The starting design was a helical minibinder of 71 residues, set against a glycosyl transferase family 28 C-terminal domain-containing protein from Caldilineae.

Target sequence: MIFCTVGTTEFDPLVQAMDALAPGMDEPVIFQIGQGVYEPVHGEWFRFRSSIEDLVAEASLVVAHGGFGTTVEVLQSETPLVSVPNPDRYDQHQEAILRRFETDGYLVACYDLADLANAITHARTTPLRRYPRPQTTLHLEIGAFLANRRR

Starting binder sequence: SSEKLQKKVKEIFIEDYPYFKDDLEEVLKELGGLFSDEIYKEIKELKENVNSSLGIDEQVKKLVDLLEKVN

Here is the predicted structure of the unmutated complex.
Amino acid sequence: MIFCTVGTTEFDPLVQAMDALAPGMDEPVIFQIGQGVYEPVHGEWFRFRSSIEDLVAEASLVVAHGGFGTTVEVLQSETPLVSVPNPDRYDQHQEAILRRFETDGYLVACYDLADLANAITHARTTPLRRYPRPQTTLHLEIGAFLANRRR
Amino acid sequence: SSEKLQKKVKEIFIEDYPYFKDDLEEVLKELGGLFSDEIYKEIKELKENVNSSLGIDEQVKKLVDLLEKVN
């Protein structure tokens, strides 16, 4: 199934765009509409659940708003992701991270909902890279800071 | 300086997203013996909340402020 989510926020334009595409999909679409007012007519929907982890893991594709929490859950589950930034909620740090992940091939970014169908096709037909778990270095920087401060 | 540490911590936060929790876990493991019980608990709480959707600059500042209290 395809999981379309706006998390606990609202992003009716994304839900509307995905609902319009849902009849043409070869899989059912499940929607999380959060606080939105548009109720999709071409798939099951809900507002809130205690966890979406099982839906994300079972999905063949997630189409999501660009929130950090949703991005974390999908990348950690290694489920293909089309991320649609909400222009009313993005800041420059979130946008910079999204552009880096797009450039490195970890997700497909869709900045214009008119392109949503093409973004979905791209994400379903192109293998996205698995985001690597980085080696941790923070303790080395903090250790050096603490050692230098004491002298 | 603490400003240099703040910049470096922020760079690591962004570089290691969404896995910054693992960075904080290693801090507690490798450096936890340098922390008072109170500072240790505060860093552990920060680790549990690190992937909140907002406040990267606030999270970085909170961590650095705690580290400035370490003797």

The binder's first two helices and its far end gathered around the target helix bearing Leu138, Ile142, Phe145 and Leu146. The loop between those two binder helices, Tyr17 to Tyr19, lay against a neighboring patch formed by target Phe68, Val72, Phe101 and Tyr131. All structures and binding effects described here came from computation, not experiment.

## Candidate 1: positions 18 and 23

Mutating binder proline 18 to isoleucine and aspartate 23 to glutamate was computed to be favorable. Ile18 kept the proline's contacts with target Val72, Phe101 and Tyr131, added Thr71 and Leu75, and hydrogen-bonded through its backbone to Gln76. In helix 2, Glu23 added a hydrogen bond to the target Leu138 backbone. Fuller coverage of the hydrophobic patch may have helped, though neither mutation was tested alone. Both entered the baseline.

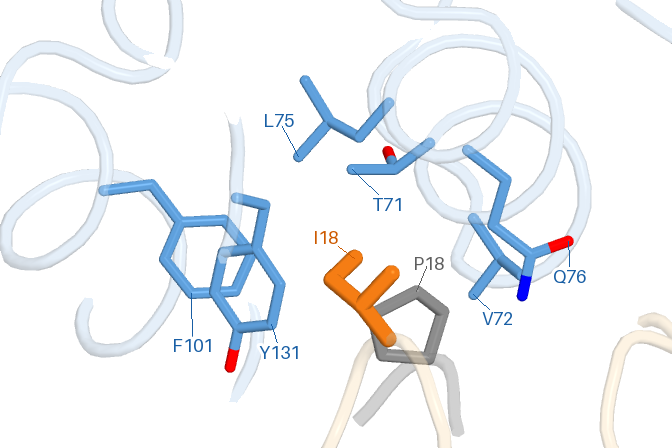
Proline 18 to isoleucine near target Val72, Leu75, Phe101 and Tyr131, with the old side chain gray, the new one orange and target residues blue. These views use one predicted model apiece and draw its polar contacts as dashes; some don't hold up in repeat predictions, and the text doesn't count them.

## Candidate 2: position 17

Changing loop tyrosine 17 to threonine was computed to be strongly favorable. The tyrosine had touched target Phe68, Thr71, Val72, Ile97 and Phe101 and hydrogen-bonded to the Phe68 backbone. Threonine kept only the packing on the two phenylalanines, but hydrogen-bonded to Arg100 and, through its backbone, to Tyr131. Binder Asn51 also reached Phe68, while Ile56 and Asp57 lost contacts. A small polar residue perhaps let the loop seat better. Thr17 was carried forward.

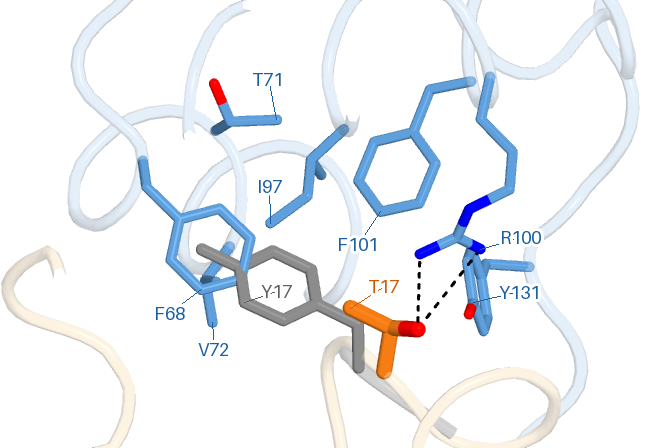
Tyrosine 17 to threonine among target Phe68, Arg100, Phe101 and Tyr131.

## Candidate 3: position 19

Tyrosine 19 to serine was computed to be highly unfavorable. This loop residue had rested on target Gln76 and the stretch from Tyr131 to Pro134. With serine, the binder could not be placed reliably, which suggested that the ring's broad surface helped anchor it.

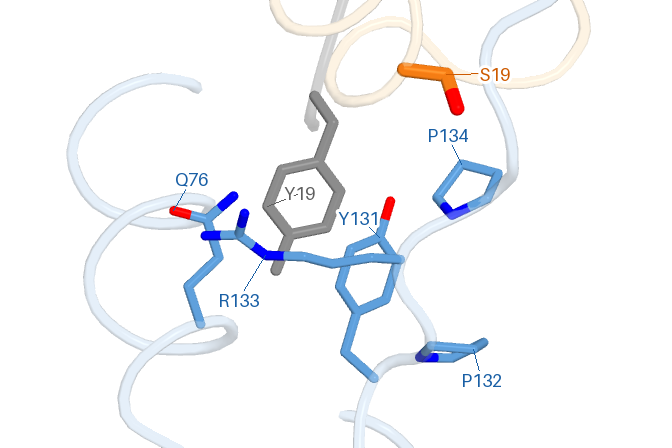
Tyrosine 19 to serine beside target Gln76 and Tyr131 to Pro134.

## Candidate 4: position 15

In helix 1, glutamate 15 to lysine was computed to be favorable. Both residues made the same backbone hydrogen bond to target Tyr131, so the contacts did not explain the gain from reversing the charge. Lys15 joined the baseline.

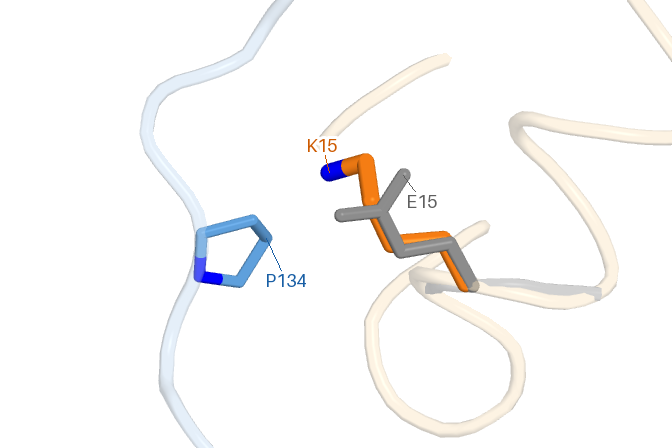
Glutamate 15 to lysine near target Pro134.

## Candidate 5: positions 19 and 26

Together, tyrosine 19 to phenylalanine and glutamate 26 to asparagine were computed to be very unfavorable. Phe19 retained all the tyrosine's packing partners. In helix 2, Glu26 had packed on target Thr136 and His139, whereas Asn26 hydrogen-bonded to both and packed only on Thr136. The loss could not be assigned to either mutation, and the new hydrogen bonds did not prevent it.

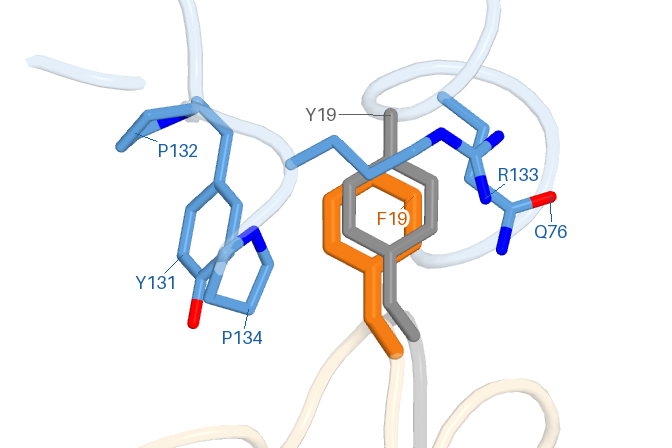
Tyrosine 19 to phenylalanine against target Gln76 and Tyr131 to Pro134.

## Candidate 6: positions 18 and 70

The pairing of isoleucine 18 to glutamine with valine 70 to glutamine was computed to be strongly unfavorable. Ile18 had covered target Val72, Leu75 and Phe101, while Val70, near the binder's end, had touched Leu146. No dependable binding arrangement emerged. Both mutations put polar amides at hydrophobic contacts, so either could have been responsible.

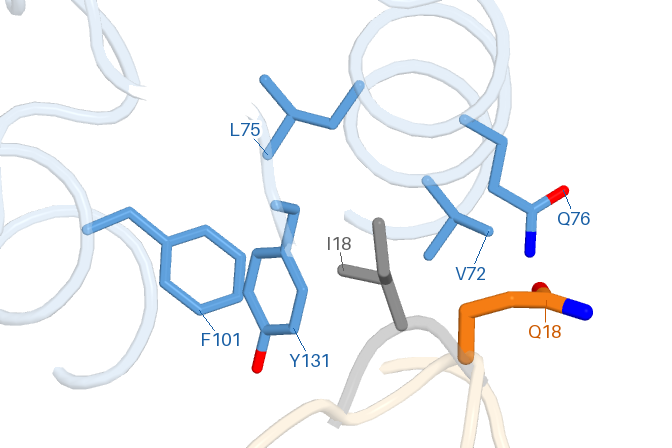
Isoleucine 18 to glutamine, overlaid on the baseline pose near target Val72, Leu75, Phe101 and Tyr131.

## Candidate 7: positions 17 and 23

Threonine 17 to leucine, combined with glutamate 23 back to aspartate, was computed to be unfavorable. Leu17 still packed on target Phe68 and Phe101, but the hydrogen bonds to Arg100 and Tyr131 disappeared, as did the one from binder Lys15 to Tyr131. Asp23 kept every contact of Glu23. This pointed toward position 17 as the cause, without isolating it.

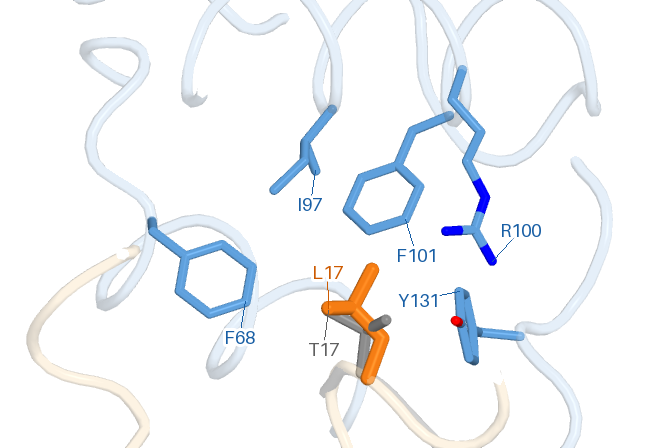
Threonine 17 to leucine near target Phe68, Arg100, Phe101 and Tyr131.

## Candidate 8: position 67

In helix 4, leucine 67 to glutamine was computed to be highly unfavorable. The leucine had packed on target Ile142, with its backbone hydrogen-bonded to Arg149. The variant's position on the target was uncertain, probably because a polar amide suited this hydrophobic contact poorly.

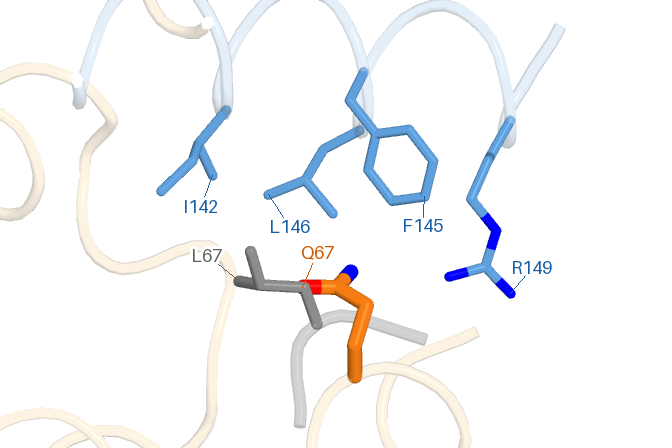
Leucine 67 to glutamine, overlaid on the baseline pose beside target Ile142, Phe145, Leu146 and Arg149.

## Candidate 9: positions 9 and 35

Introducing valine 9 to aspartate and phenylalanine 35 to glutamate was computed to be very unfavorable. Val9 in helix 1 had packed on target Leu138, and Phe35, in a loop, had only grazed Leu146. The complex could no longer be modelled with confidence. Charges at these hydrophobic positions might have disrupted the interface or the binder's own fold, and their effects were not separated.

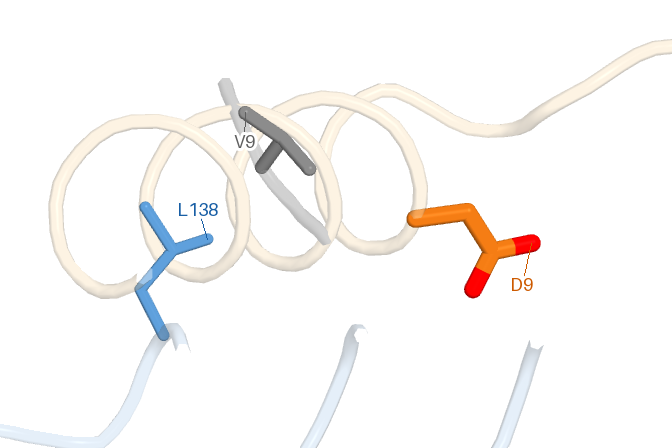
Valine 9 to aspartate, overlaid on the baseline pose next to target Leu138.

## Candidate 10: position 51

Asparagine 51 to arginine was computed to be strongly unfavorable. The asparagine had packed from its loop onto target Phe68 and Val72, but arginine merely brushed Gly69. Binder Thr17 also lost its backbone hydrogen bond to Tyr131, suggesting that the long, charged side chain disturbed the seating of that loop too.

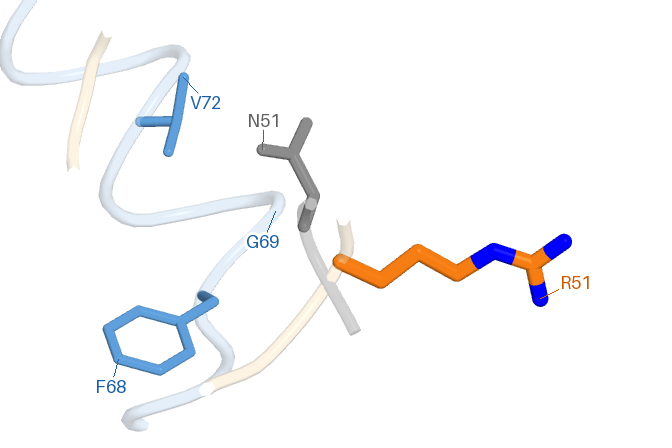
Asparagine 51 to arginine near target Phe68, Gly69 and Val72.

## Candidate 11: position 50

In the same loop as Asn51, valine 50 to leucine was computed to be unfavorable. Valine had made faint contact with target Phe68, and leucine made no consistent contact at all. So small a difference hardly explained the result.

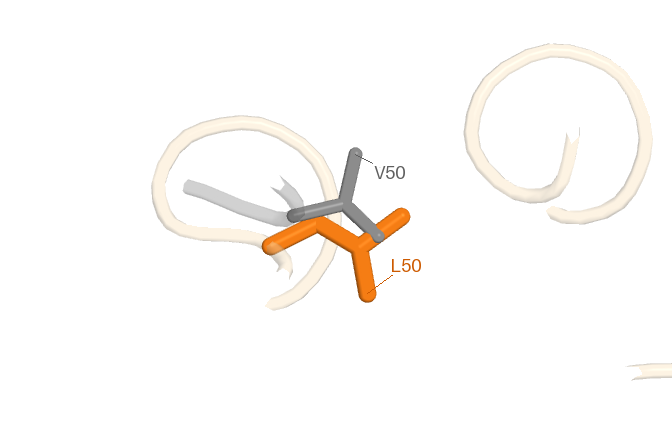
Valine 50 to leucine, with no target residue close enough to be drawn.

## Candidate 12: position 16

Lengthening aspartate 16 to glutamate, at the end of helix 1, was computed to be unfavorable. Both packed on target Pro134, and binder Leu5 even gained a contact with Glu141. The contacts gave no clear reason for the decline.

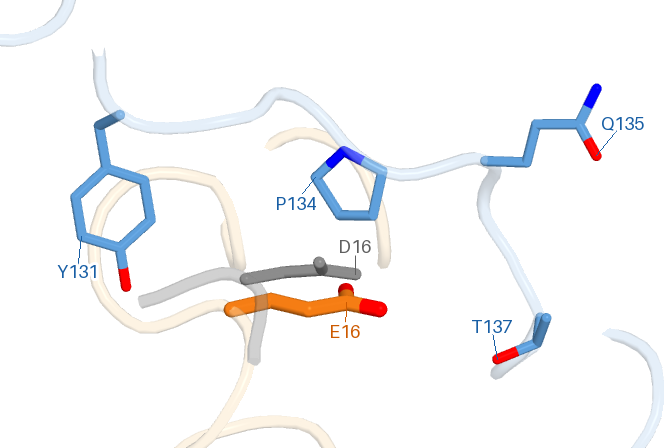
Aspartate 16 to glutamate near target Tyr131, Pro134, Gln135 and Thr137.

## Candidate 13: position 51

Asparagine 51 to phenylalanine was computed to be unfavorable. The ring packed on target Phe68 and Val72, just as asparagine had, so greater hydrophobicity brought no new partners. Taken with the arginine result, this suggested that the site preferred a compact side chain.

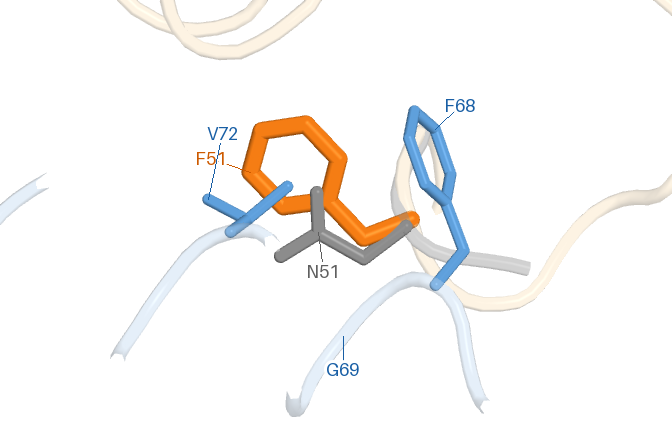
Asparagine 51 to phenylalanine beside target Phe68, Gly69 and Val72.

## Candidate 14: position 31

In helix 2, leucine 31 to arginine was computed to be highly unfavorable. Leucine had packed on target His139, Ile142 and Gly143. Arginine hydrogen-bonded to the His139 backbone but kept only the packing on Gly143. The new bond apparently could not replace hydrophobic cover over Ile142.

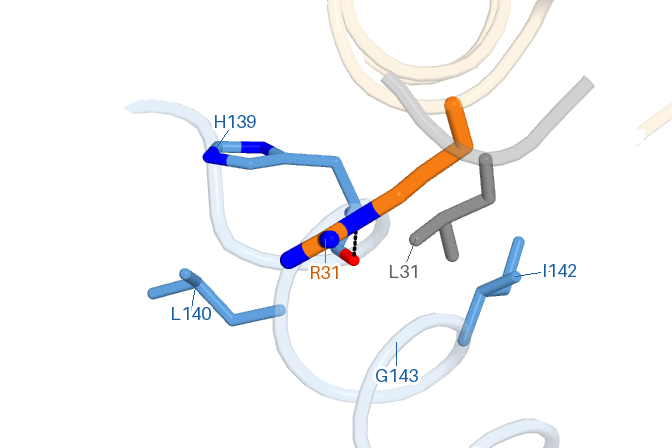
Leucine 31 to arginine against target His139, Leu140, Ile142 and Gly143.

## Candidate 15: position 55

Glycine 55 to tyrosine was computed to be roughly neutral. The loop glycine had scarcely reached target His93, whereas tyrosine packed on it and hydrogen-bonded to Asp91. These peripheral contacts may have been offset by the loss of glycine's backbone freedom. The baseline kept Gly55.

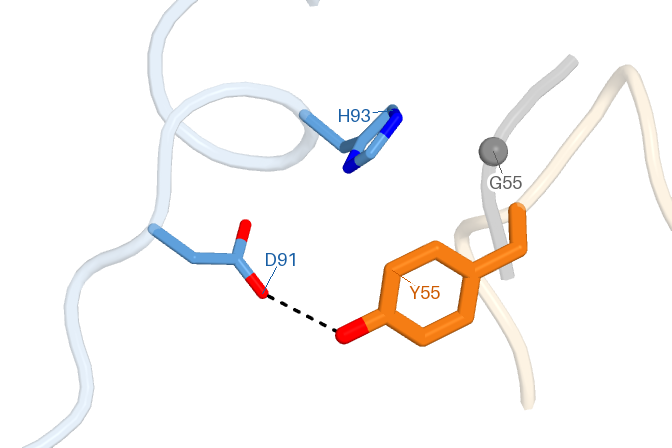
Glycine 55 to tyrosine near target Asp91 and His93.

## Candidate 16: positions 56 and 68

Isoleucine 56 to phenylalanine with glutamate 68 to glutamine, both in helix 4, was computed to be about neutral. Position 56 traded a marginal contact with target Arg100 for one with His93. Position 68 kept its hydrogen bond to Arg149, which used the binder's backbone and so needed no particular side chain. Neither mutation was retained.

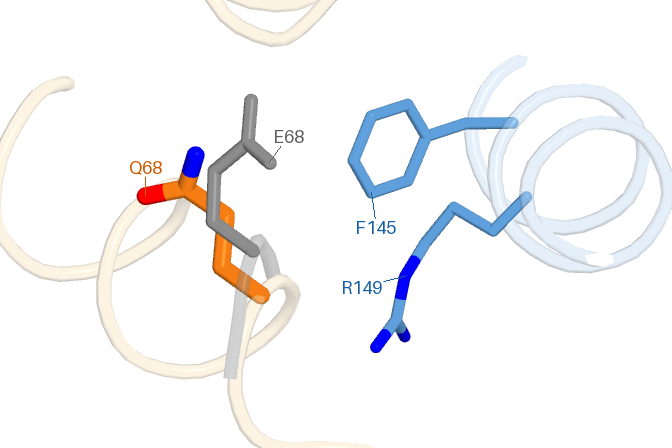
Glutamate 68 to glutamine near target Phe145 and Arg149.

## Candidate 17: position 16

Aspartate 16 to isoleucine was computed to be strongly unfavorable. Aspartate had packed on target Pro134, and with isoleucine no reliable placement was found. Since glutamate had also fared worse, charge alone seemed insufficient. Aspartate's short polar side chain may have helped shape the turn out of helix 1.

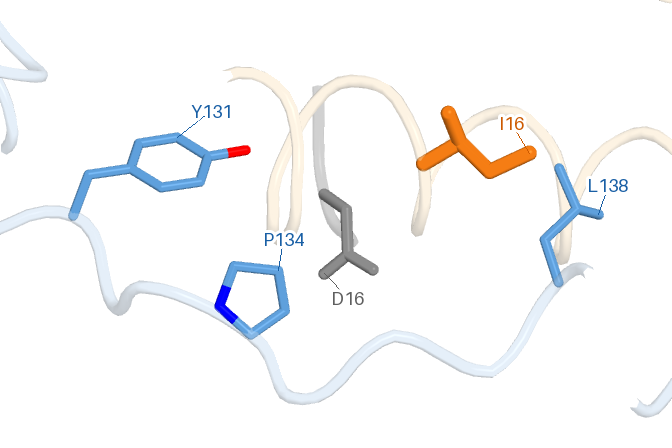
Aspartate 16 to isoleucine, overlaid on the baseline pose near target Tyr131, Pro134 and Leu138.

## The resulting design

The best design was candidate 4, carrying Lys15, Thr17, Ile18 and Glu23. It was computed to be far more favorable than the start, with a confidently predicted interface.

Final binder sequence: SSEKLQKKVKEIFIKDTIYFKDELEEVLKELGGLFSDEIYKEIKELKENVNSSLGIDEQVKKLVDLLEKVN

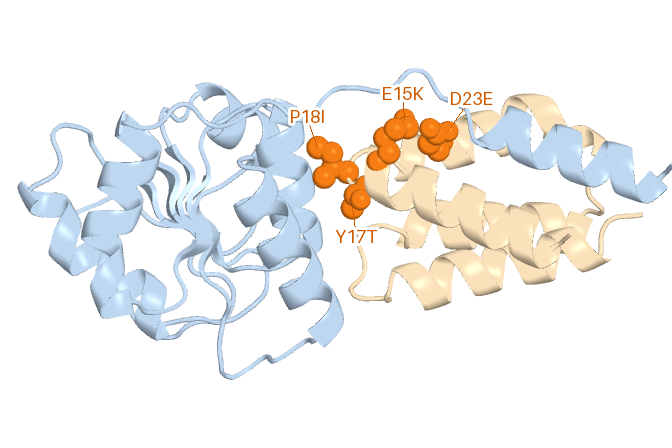
The whole final complex, with the target pale blue, the binder pale orange and side chains that differ from the start as orange spheres.

## What the predictions favored

At the target patch around Phe68, Val72, Phe101 and Tyr131, the predictions favored a small hydrogen-bonding threonine at binder position 17, the clearest single gain. Beside it they favored a hydrophobic isoleucine at 18, though that was only varied in pairs, and a tyrosine at 19 lying along target Tyr131 to Pro134. Lysine was preferred to glutamate at 15, and the compact Asp16, Val50 and Asn51 outperformed every replacement tried.

Along the target helix, the predictions favored leucines at binder positions 31 and 67 against Ile142. Paired mutations gave weaker support for keeping Val9 on target Leu138 and Val70 on Leu146. They argued against polar or charged residues at these hydrophobic contacts, against bulk at 51, and against trading packing for a hydrogen bond at 31. Extra contacts at the edge, near target Asp91 and His93, brought no predicted benefit.